Designing a nanobody against an HMA domain-containing protein

A lone tryptophan sits near the N terminus of the target, an HMA domain-containing protein from Candidatus Beckwithbacteria, at a site made of loops and helices. Every structure and binding outcome described here is a computational prediction, not a measurement.

Target sequence: MWPFKKKLQRLQGENQKIKISGMHCSSCAMNIDNSLEEISGVISSKTNYAKGETTIVFKEGKANQAAAKKVIEALGYKVIE

Starting nanobody: QVQLVETGGGLVQTGGSLRLSCKASGRGFRNYSMGWFRQAPGKERDFVAKIGSVDLLITYADSVKGRFTISRDNASNMVYLLMNNLKPEDTAVYYCAARYRTRGPDGGKVDSEYWGQGTQVTVSS

The predicted pose of the binder on its target:
Amino acid sequence: MWPFKKKLQRLQGENQKIKISGMHCSSCAMNIDNSLEEISGVISSKTNYAKGETTIVFKEGKANQAAAKKVIEALGYKVIE
Amino acid sequence: QVQLVETGGGLVQTGGSLRLSCKASGRGFRNYSMGWFRQAPGKERDFVAKIGSVDLLITYADSVKGRFTISRDNASNMVYLLMNNLKPEDTAVYYCAARYRTRGPDGGKVDSEYWGQGTQVTVSS
Repeated sequence: MWPFKKKLQRLQGENQKIKISGMHCSSCAMNIDNSLEEISGVISSKTNYAKGETTIVFKEGKANQAAAKKVIEALGYKVIE
Repeated sequence: QVQLVETGGGLVQTGGSLRLSCKASGRGFRNYSMGWFRQAPGKERDFVAKIGSVDLLITYADSVKGRFTISRDNASNMVYLLMNNLKPEDTAVYYCAARYRTRGPDGGKVDSEYWGQGTQVTVSS
């Protein structure tokens, strides 16, 4: 029904890590993950609130850190290198 | 839990325009992914458009790209679907939908979906 990526769980992917500042609660981490998982080519996202770090798994050949950065910044957080 | 009410449907000639509105009641609207779906008589409910909590995350069905525009206003808890250049094949009941993903007891992701009652759009030739 909704065009979400649940059915992609068997695909291999490319891990990317992004450092993020400005998270103030655990719900921030879930909102980041939910938004990142709506980007085309993202298999999954796991944000660690305590570390300020997001691990994104992109579909092979579809890595797009620029799109992930734009989404994170639109949510009100900063991406740190 | 959110309640969704659609308005703005009606009868329009081919080539015409309509703007559908969806008012959401309840808390947490800004955290929901919002969407529009449609169901023609005798057919399955089809995806039309979705907009994430971030306006950058907009997706359209191929059949409506360039003609329909989804938007949201978090201050008023509203979602809109501007439909231009309407065709007879756009005739359907249009449903507003909301989706929210959270963590379940096992740590897995759990989706909650909420649906409006629908508004009829009829495009005459």

Numbering runs sequentially along each chain. Target residues are labelled as such, and all others belong to the nanobody. Each trial alters the template, meaning the best design so far.

What does K50→Y/L57→N/R99→V do to the starting design, whose pose is too uncertain to assign contacts to these CDR2 and CDR3 residues? The combination is expected to enhance affinity and becomes the template. Y50 and V99 lie against target W2 and F4, while Y50 and N57 both touch and hydrogen-bond to target E38. N57 also bonds to the backbone of target S35. Replacing charged side chains beside aromatic rings may help, but no substitution can be credited alone.

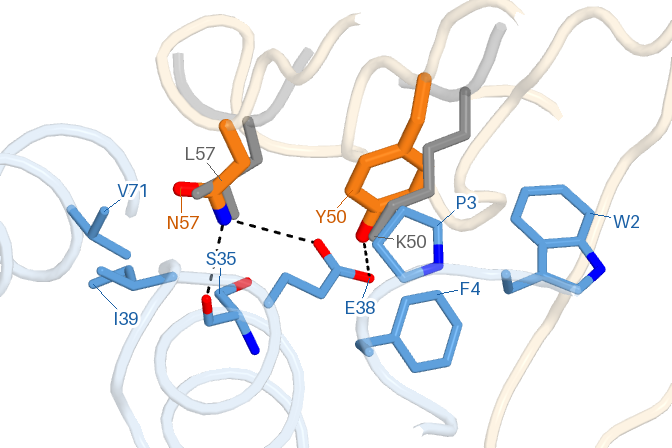
L57→N and K50→Y near target W2, F4, S35 and E38, with old side chains gray, new ones orange and target residues blue. Here and below, any dashes link polar atoms that lie close in one sampled model; a bond that most other predictions lack is treated as absent in the text.

What if Y50→K restores lysine in place of the ring that meets target W2, F4 and E38? This is expected to reduce affinity, so Y50 stays. The nanobody can no longer be placed reliably, which suggests that tyrosine helps to seat this particular template.

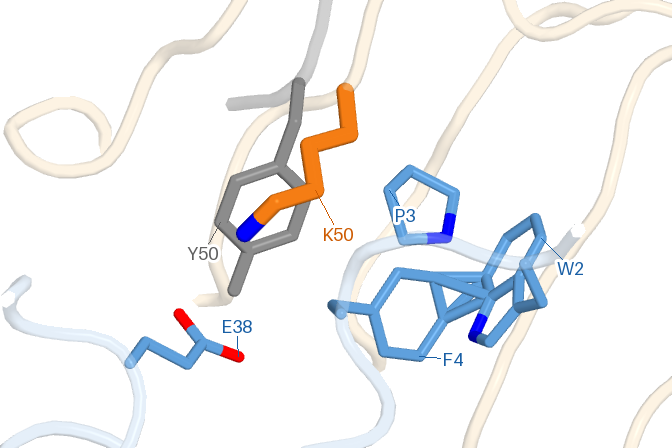
Y50→K beside target W2, P3, F4 and E38.

S53 in CDR2 only grazes target S35 and E38, so how does S53→L fare? Leucine is expected to enhance affinity and is carried forward. It rests against target N31 and L75, probably covering nonpolar surface that serine cannot reach. The nanobody's own N31 gains a hydrogen bond to target N31, and L56 meets target V71. In exchange, S33 loses its bond to target E38 and D111 its packing against target K5.

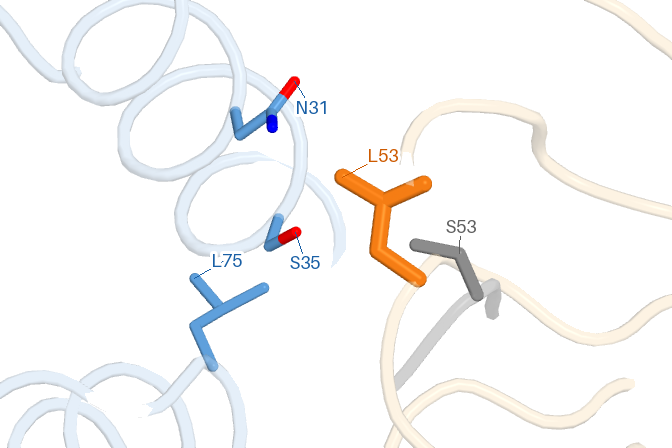
S53→L beside target N31, S35 and L75.

What follows from V54→F, where the CDR2 valine nestles against target A74 and L75? A large reduction in affinity is expected, and the template keeps valine. No dependable pose emerges. A plausible explanation is that this helical patch accommodates a compact hydrophobic group but lacks room for a ring.

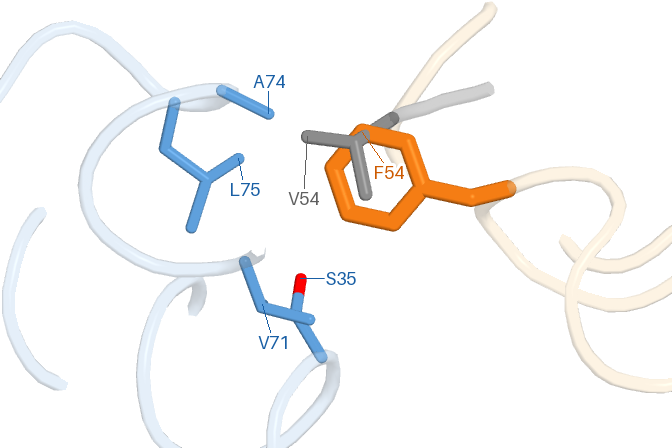
V54→F beside target S35, V71, A74 and L75.

S33 in CDR1 brushes target W2 and E38, N57 bonds to target S35 and E38, and R101 in CDR3 lies against target F4 and N34. How does S33→A/N57→H/R101→S compare? It is expected to reduce affinity greatly and is dropped. A33 only skims target W2. H57 keeps the bond to target S35 and reaches target I39, but no longer bonds to target E38. S101 retains a backbone hydrogen bond to target N34 without the arginine's packing. Y50 also slips off target P3, and E113 stops packing against target W2, so the cost may be spread across the interface.

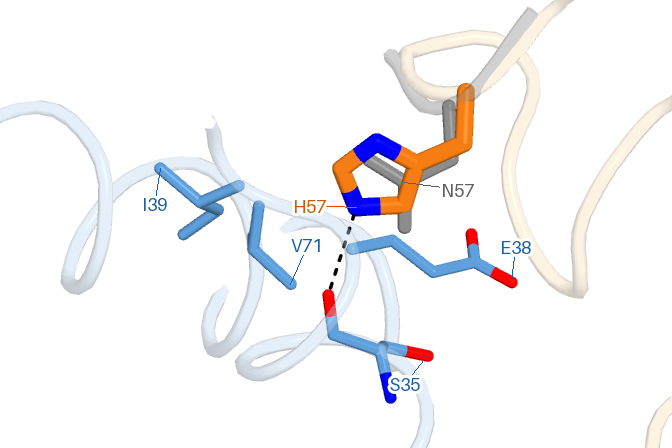
N57→H beside target S35, E38, I39 and V71.

In CDR2, Y50 contacts target W2, P3, F4 and E38, L56 meets target K70 and V71, and T59 touches target P3. What comes of Y50→L/L56→P/T59→I? Affinity is expected to fall sharply, leaving the template unchanged. The pose becomes uncertain. Leucine lacks tyrosine's hydroxyl and proline restricts the loop's backbone, and either could contribute.

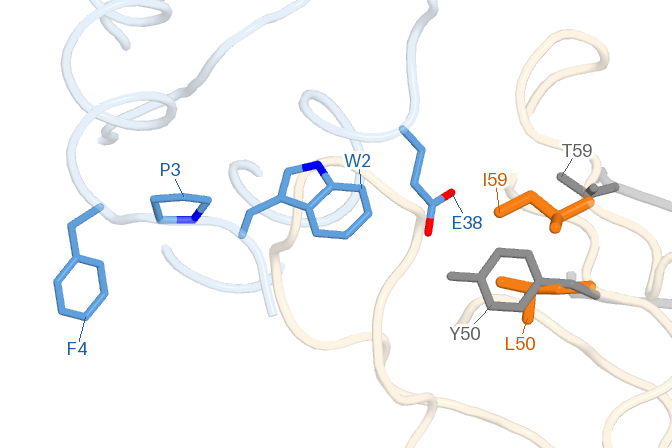
Y50→L and T59→I beside target W2, P3, F4 and E38.

How does G52→A/L53→D/K109→R fare, given that G52 grazes target E38, L53 rests on target N31 and L75, and K109 in CDR3 forms a salt bridge with target E37? The set is expected to reduce affinity greatly and is not kept. With no reliable pose, the cause is open, although putting a carboxylate beside the nonpolar target L75 is a reasonable suspect.

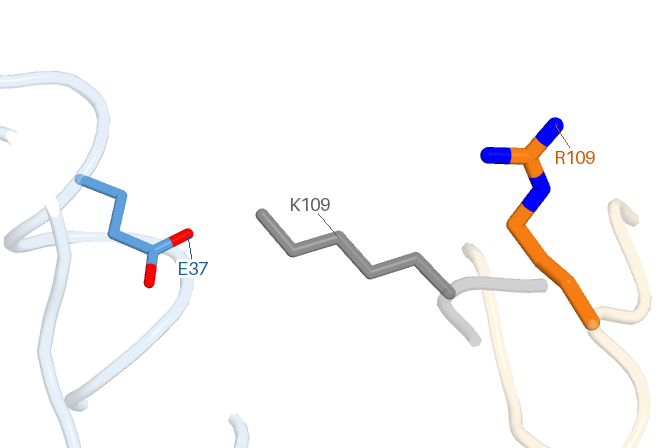
K109→R near target E37, with the variant overlaid on the template's pose.

Y50 spans target W2, P3, F4 and E38, V54 meets target A74 and L75, and K109 pairs with target E37. What does Y50→H/V54→W/K109→H bring? Much weaker binding is predicted, and the template stands. The variant finds no convincing placement. Tryptophan may crowd position 54, as phenylalanine seems to, while the histidines could weaken the contacts at 50 and 109.

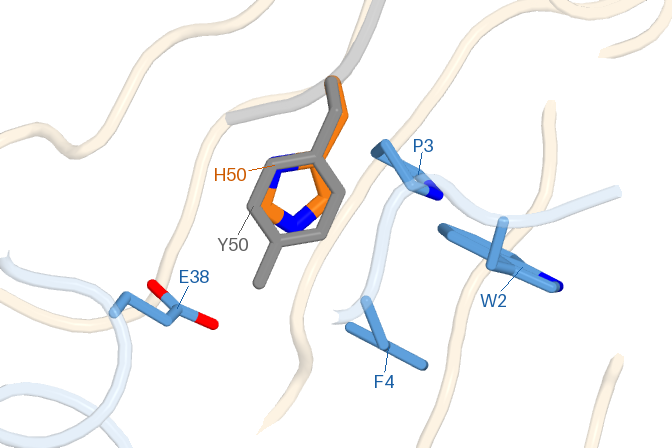
Y50→H near target W2, P3, F4 and E38, overlaid on the template's pose.

What happens with Y50→N/L53→I/N57→H, which replaces the ring beside target W2, P3, F4 and E38, the leucine on target N31 and L75, and the amide bonded to target S35 and E38? It is expected to reduce affinity substantially and is discarded. N50 reaches only target W2, I53 shifts to target N34 and E38, and H57 lies on target E38, I39 and V71 without the old hydrogen bonds. New contacts appear, including a salt bridge from R101 to target E37, but they apparently cannot offset a looser hold on the target's N terminus.

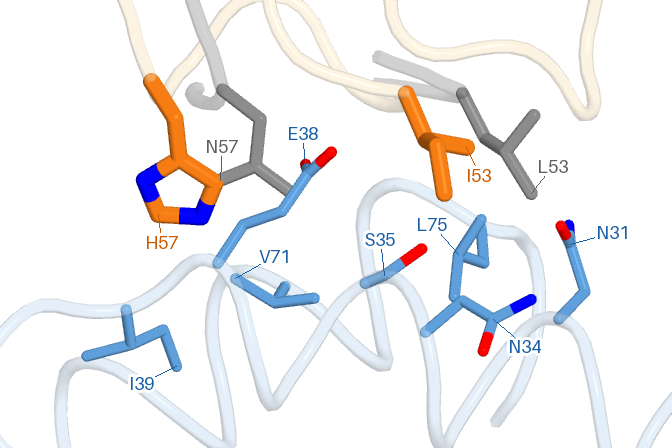
N57→H and L53→I near target N31, N34, E38, V71 and L75.

With L53 now in the template, what does Y50→K do at the tyrosine touching target W2, P3, F4 and E38? Here it is expected to reduce affinity greatly, so tyrosine remains. K50 lies along target W2 and F4 and forms a salt bridge with target E38, and R103 gains contact with target D33. However, T59, A97 and V99 lose their packing on target P3, W2 and F4, respectively. In this setting, those losses may outweigh the charge pair.

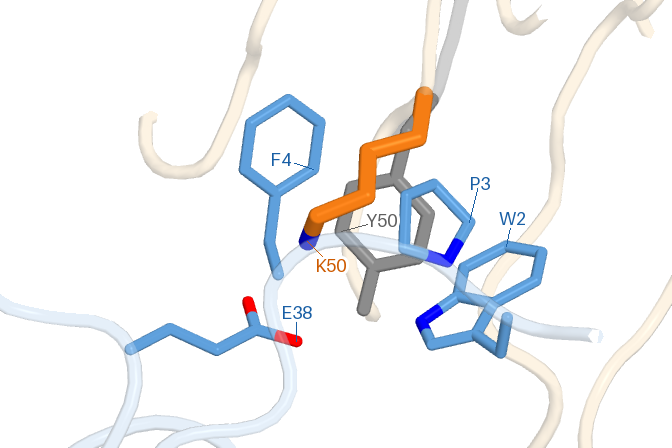
Y50→K with target W2, P3, F4 and E38.

G52 lightly touches target E38, while in CDR3 V99 meets target W2 and F4 and T102 meets target M30. What is the effect of G52→R/V99→L/T102→S? A steep drop in affinity is expected, and none of it is retained. L99 keeps the valine's partners, but S102 has no lasting contact. R52 hydrogen-bonds to target N31 and S35, while L53 loses its packing on target N31 and N57 its packing on target E38. The long arginine may be making its contacts at its neighbours' expense.

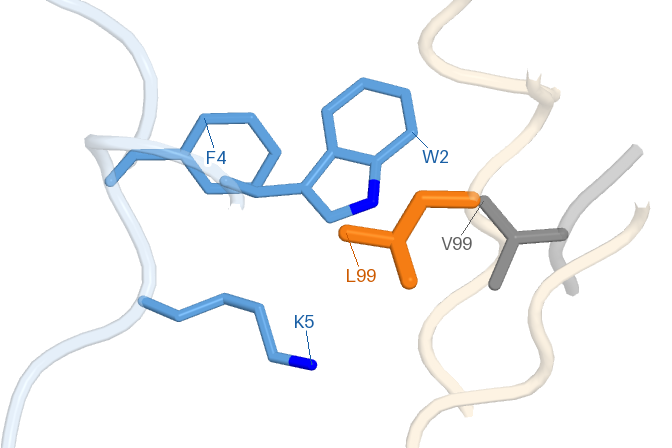
V99→L beside target W2, F4 and K5.

N57 bonds to target S35 and E38, V99 sits against target W2 and F4, and Y100 has no consistent partner. Where does N57→L/V99→Y/Y100→R lead? This trial is expected to enhance affinity and supplies the new template. L57 fits against target S35, E38 and V71, Y99 covers target W2, F4 and K5, and R100 skims target S27, N31 and N34. S33 regains its hydrogen bond to target E38 as Y50 loses its own, and T59 and R101 part from target P3 and F4, respectively. Broader packing at 57 and 99 may repay these losses, though the substitutions are not separated.

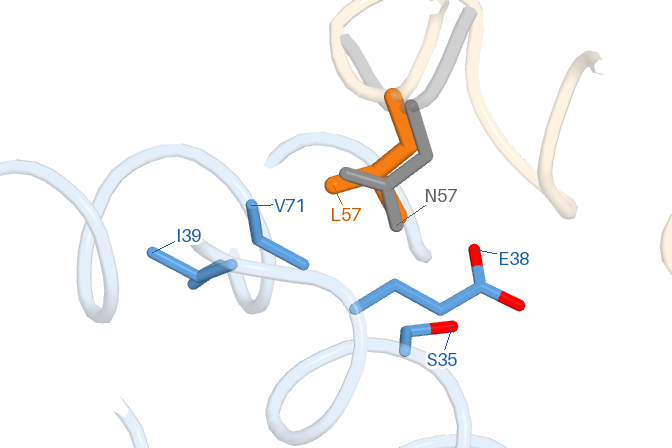
N57→L beside target S35, E38, I39 and V71.

What about L57→R, at the leucine now lying against target S35, E38 and V71? Arginine is expected to reduce affinity greatly, so L57 stays. No trustworthy pose remains. Despite the nearby glutamate, a long charged side chain probably fits poorly against target V71.

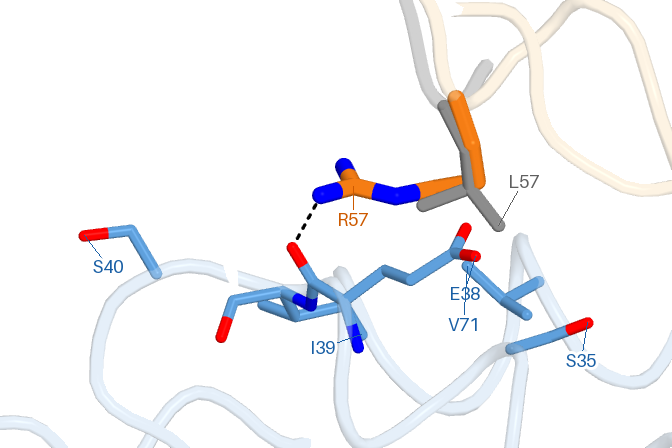
L57→R beside target S35, E38, I39, S40 and V71.

Y50 now rests on target W2, P3 and F4, D55 in CDR2 has no stable contact, and R103 in CDR3 leans on target M30. How does Y50→K/D55→A/R103→T turn out? Together they are expected to enhance affinity, and all enter the template. K50 contacts target W2 and F4 and forms a salt bridge with target E38. A55 has no regular partner, and T103 only brushes target M30. S33 gains packing on target W2, framework F37 moves from target M1 to P3, F47 moves from target P3 to F4, and Y99 leaves target F4.

Lysine alone is unfavourable in the earlier templates, so context seems to matter. Tyrosine may be easier to replace once its bond to target E38 is gone, or the other substitutions may supply the gain.

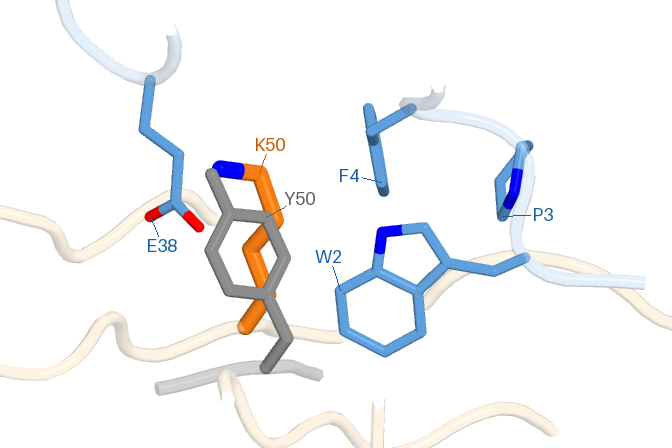
Y50→K next to target W2, P3, F4 and E38.

What results from G52→S/L56→P/Y99→F, where G52 brushes target E38, L56 touches target K70 and V71, and Y99 lies against target W2 and K5? Affinity is expected to be far lower, and the template is retained. The pose is unresolved, as in the other trial containing P56. That casts suspicion on proline distorting CDR2, without isolating it.

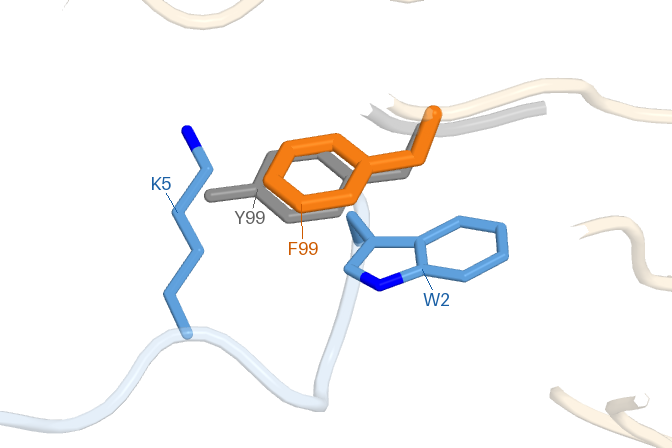
Y99→F beside target W2 and K5.

L56 meets target K70 and V71, L57 meets target S35, E38 and V71, and T103 grazes target M30. What does L56→F/L57→I/T103→K do? It is expected to reduce affinity greatly and is set aside. The new side chains keep those partners, and F56 adds target A74, so the local contacts do not explain the result. Farther away, R101 loses a hydrogen bond to the backbone of target K6 and T102 leaves target M30, which may reflect a shift in CDR3.

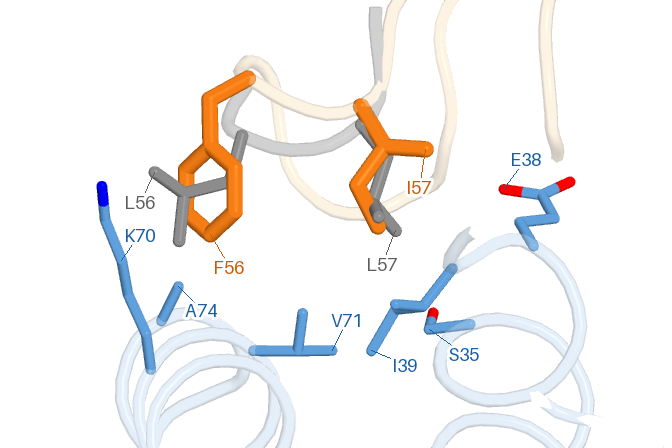
L57→I and L56→F near target S35, E38, K70, V71 and A74.

The best design overall is the template produced by Y50→K/D55→A/R103→T. It has a confidently modelled interface and is expected to bind far more strongly than the start. Positions 50 and 57 are back to their original residues, leaving a net change of S53→L/D55→A/R99→Y/Y100→R/R103→T.

Final nanobody: QVQLVETGGGLVQTGGSLRLSCKASGRGFRNYSMGWFRQAPGKERDFVAKIGLVALLITYADSVKGRFTISRDNASNMVYLLMNNLKPEDTAVYYCAAYRRTTGPDGGKVDSEYWGQGTQVTVSS

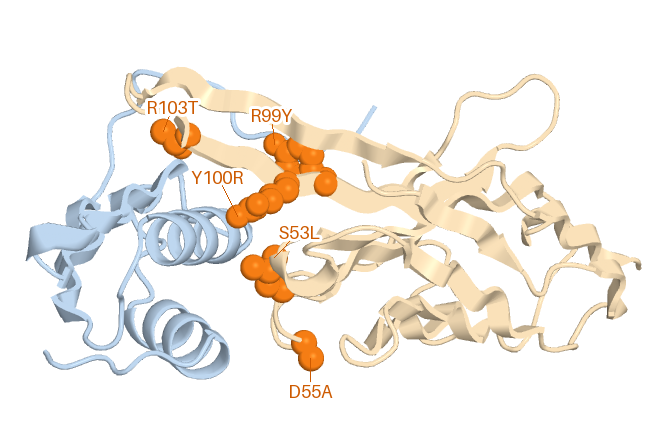
The final complex, with the target pale blue, the nanobody pale orange and side chains that differ from the start as orange spheres.

The predictions favor a binder that wraps the target's N terminus. S33, F37, K50, A97 and Y99 surround target W2, F47 meets target F4, and W115 meets target M1, while acidic D111 and E113 pair with target K5. Target E38 takes polar partners in S33 and position 50, where tyrosine or lysine is favored according to the surrounding sequence.

Along the target's helices, the predictions favor aliphatic side chains in CDR2: L53 and V54 by target L75, and L56 and L57 by target V71. In CDR3, R101 hydrogen-bonds to target K6 and N34, and T102 covers target M30. The clearest things to avoid are an aromatic ring at 54 and arginine at 57. Proline at 56, aspartate at 53 and replacements for G52 also look unfavourable, though they appear only alongside other substitutions.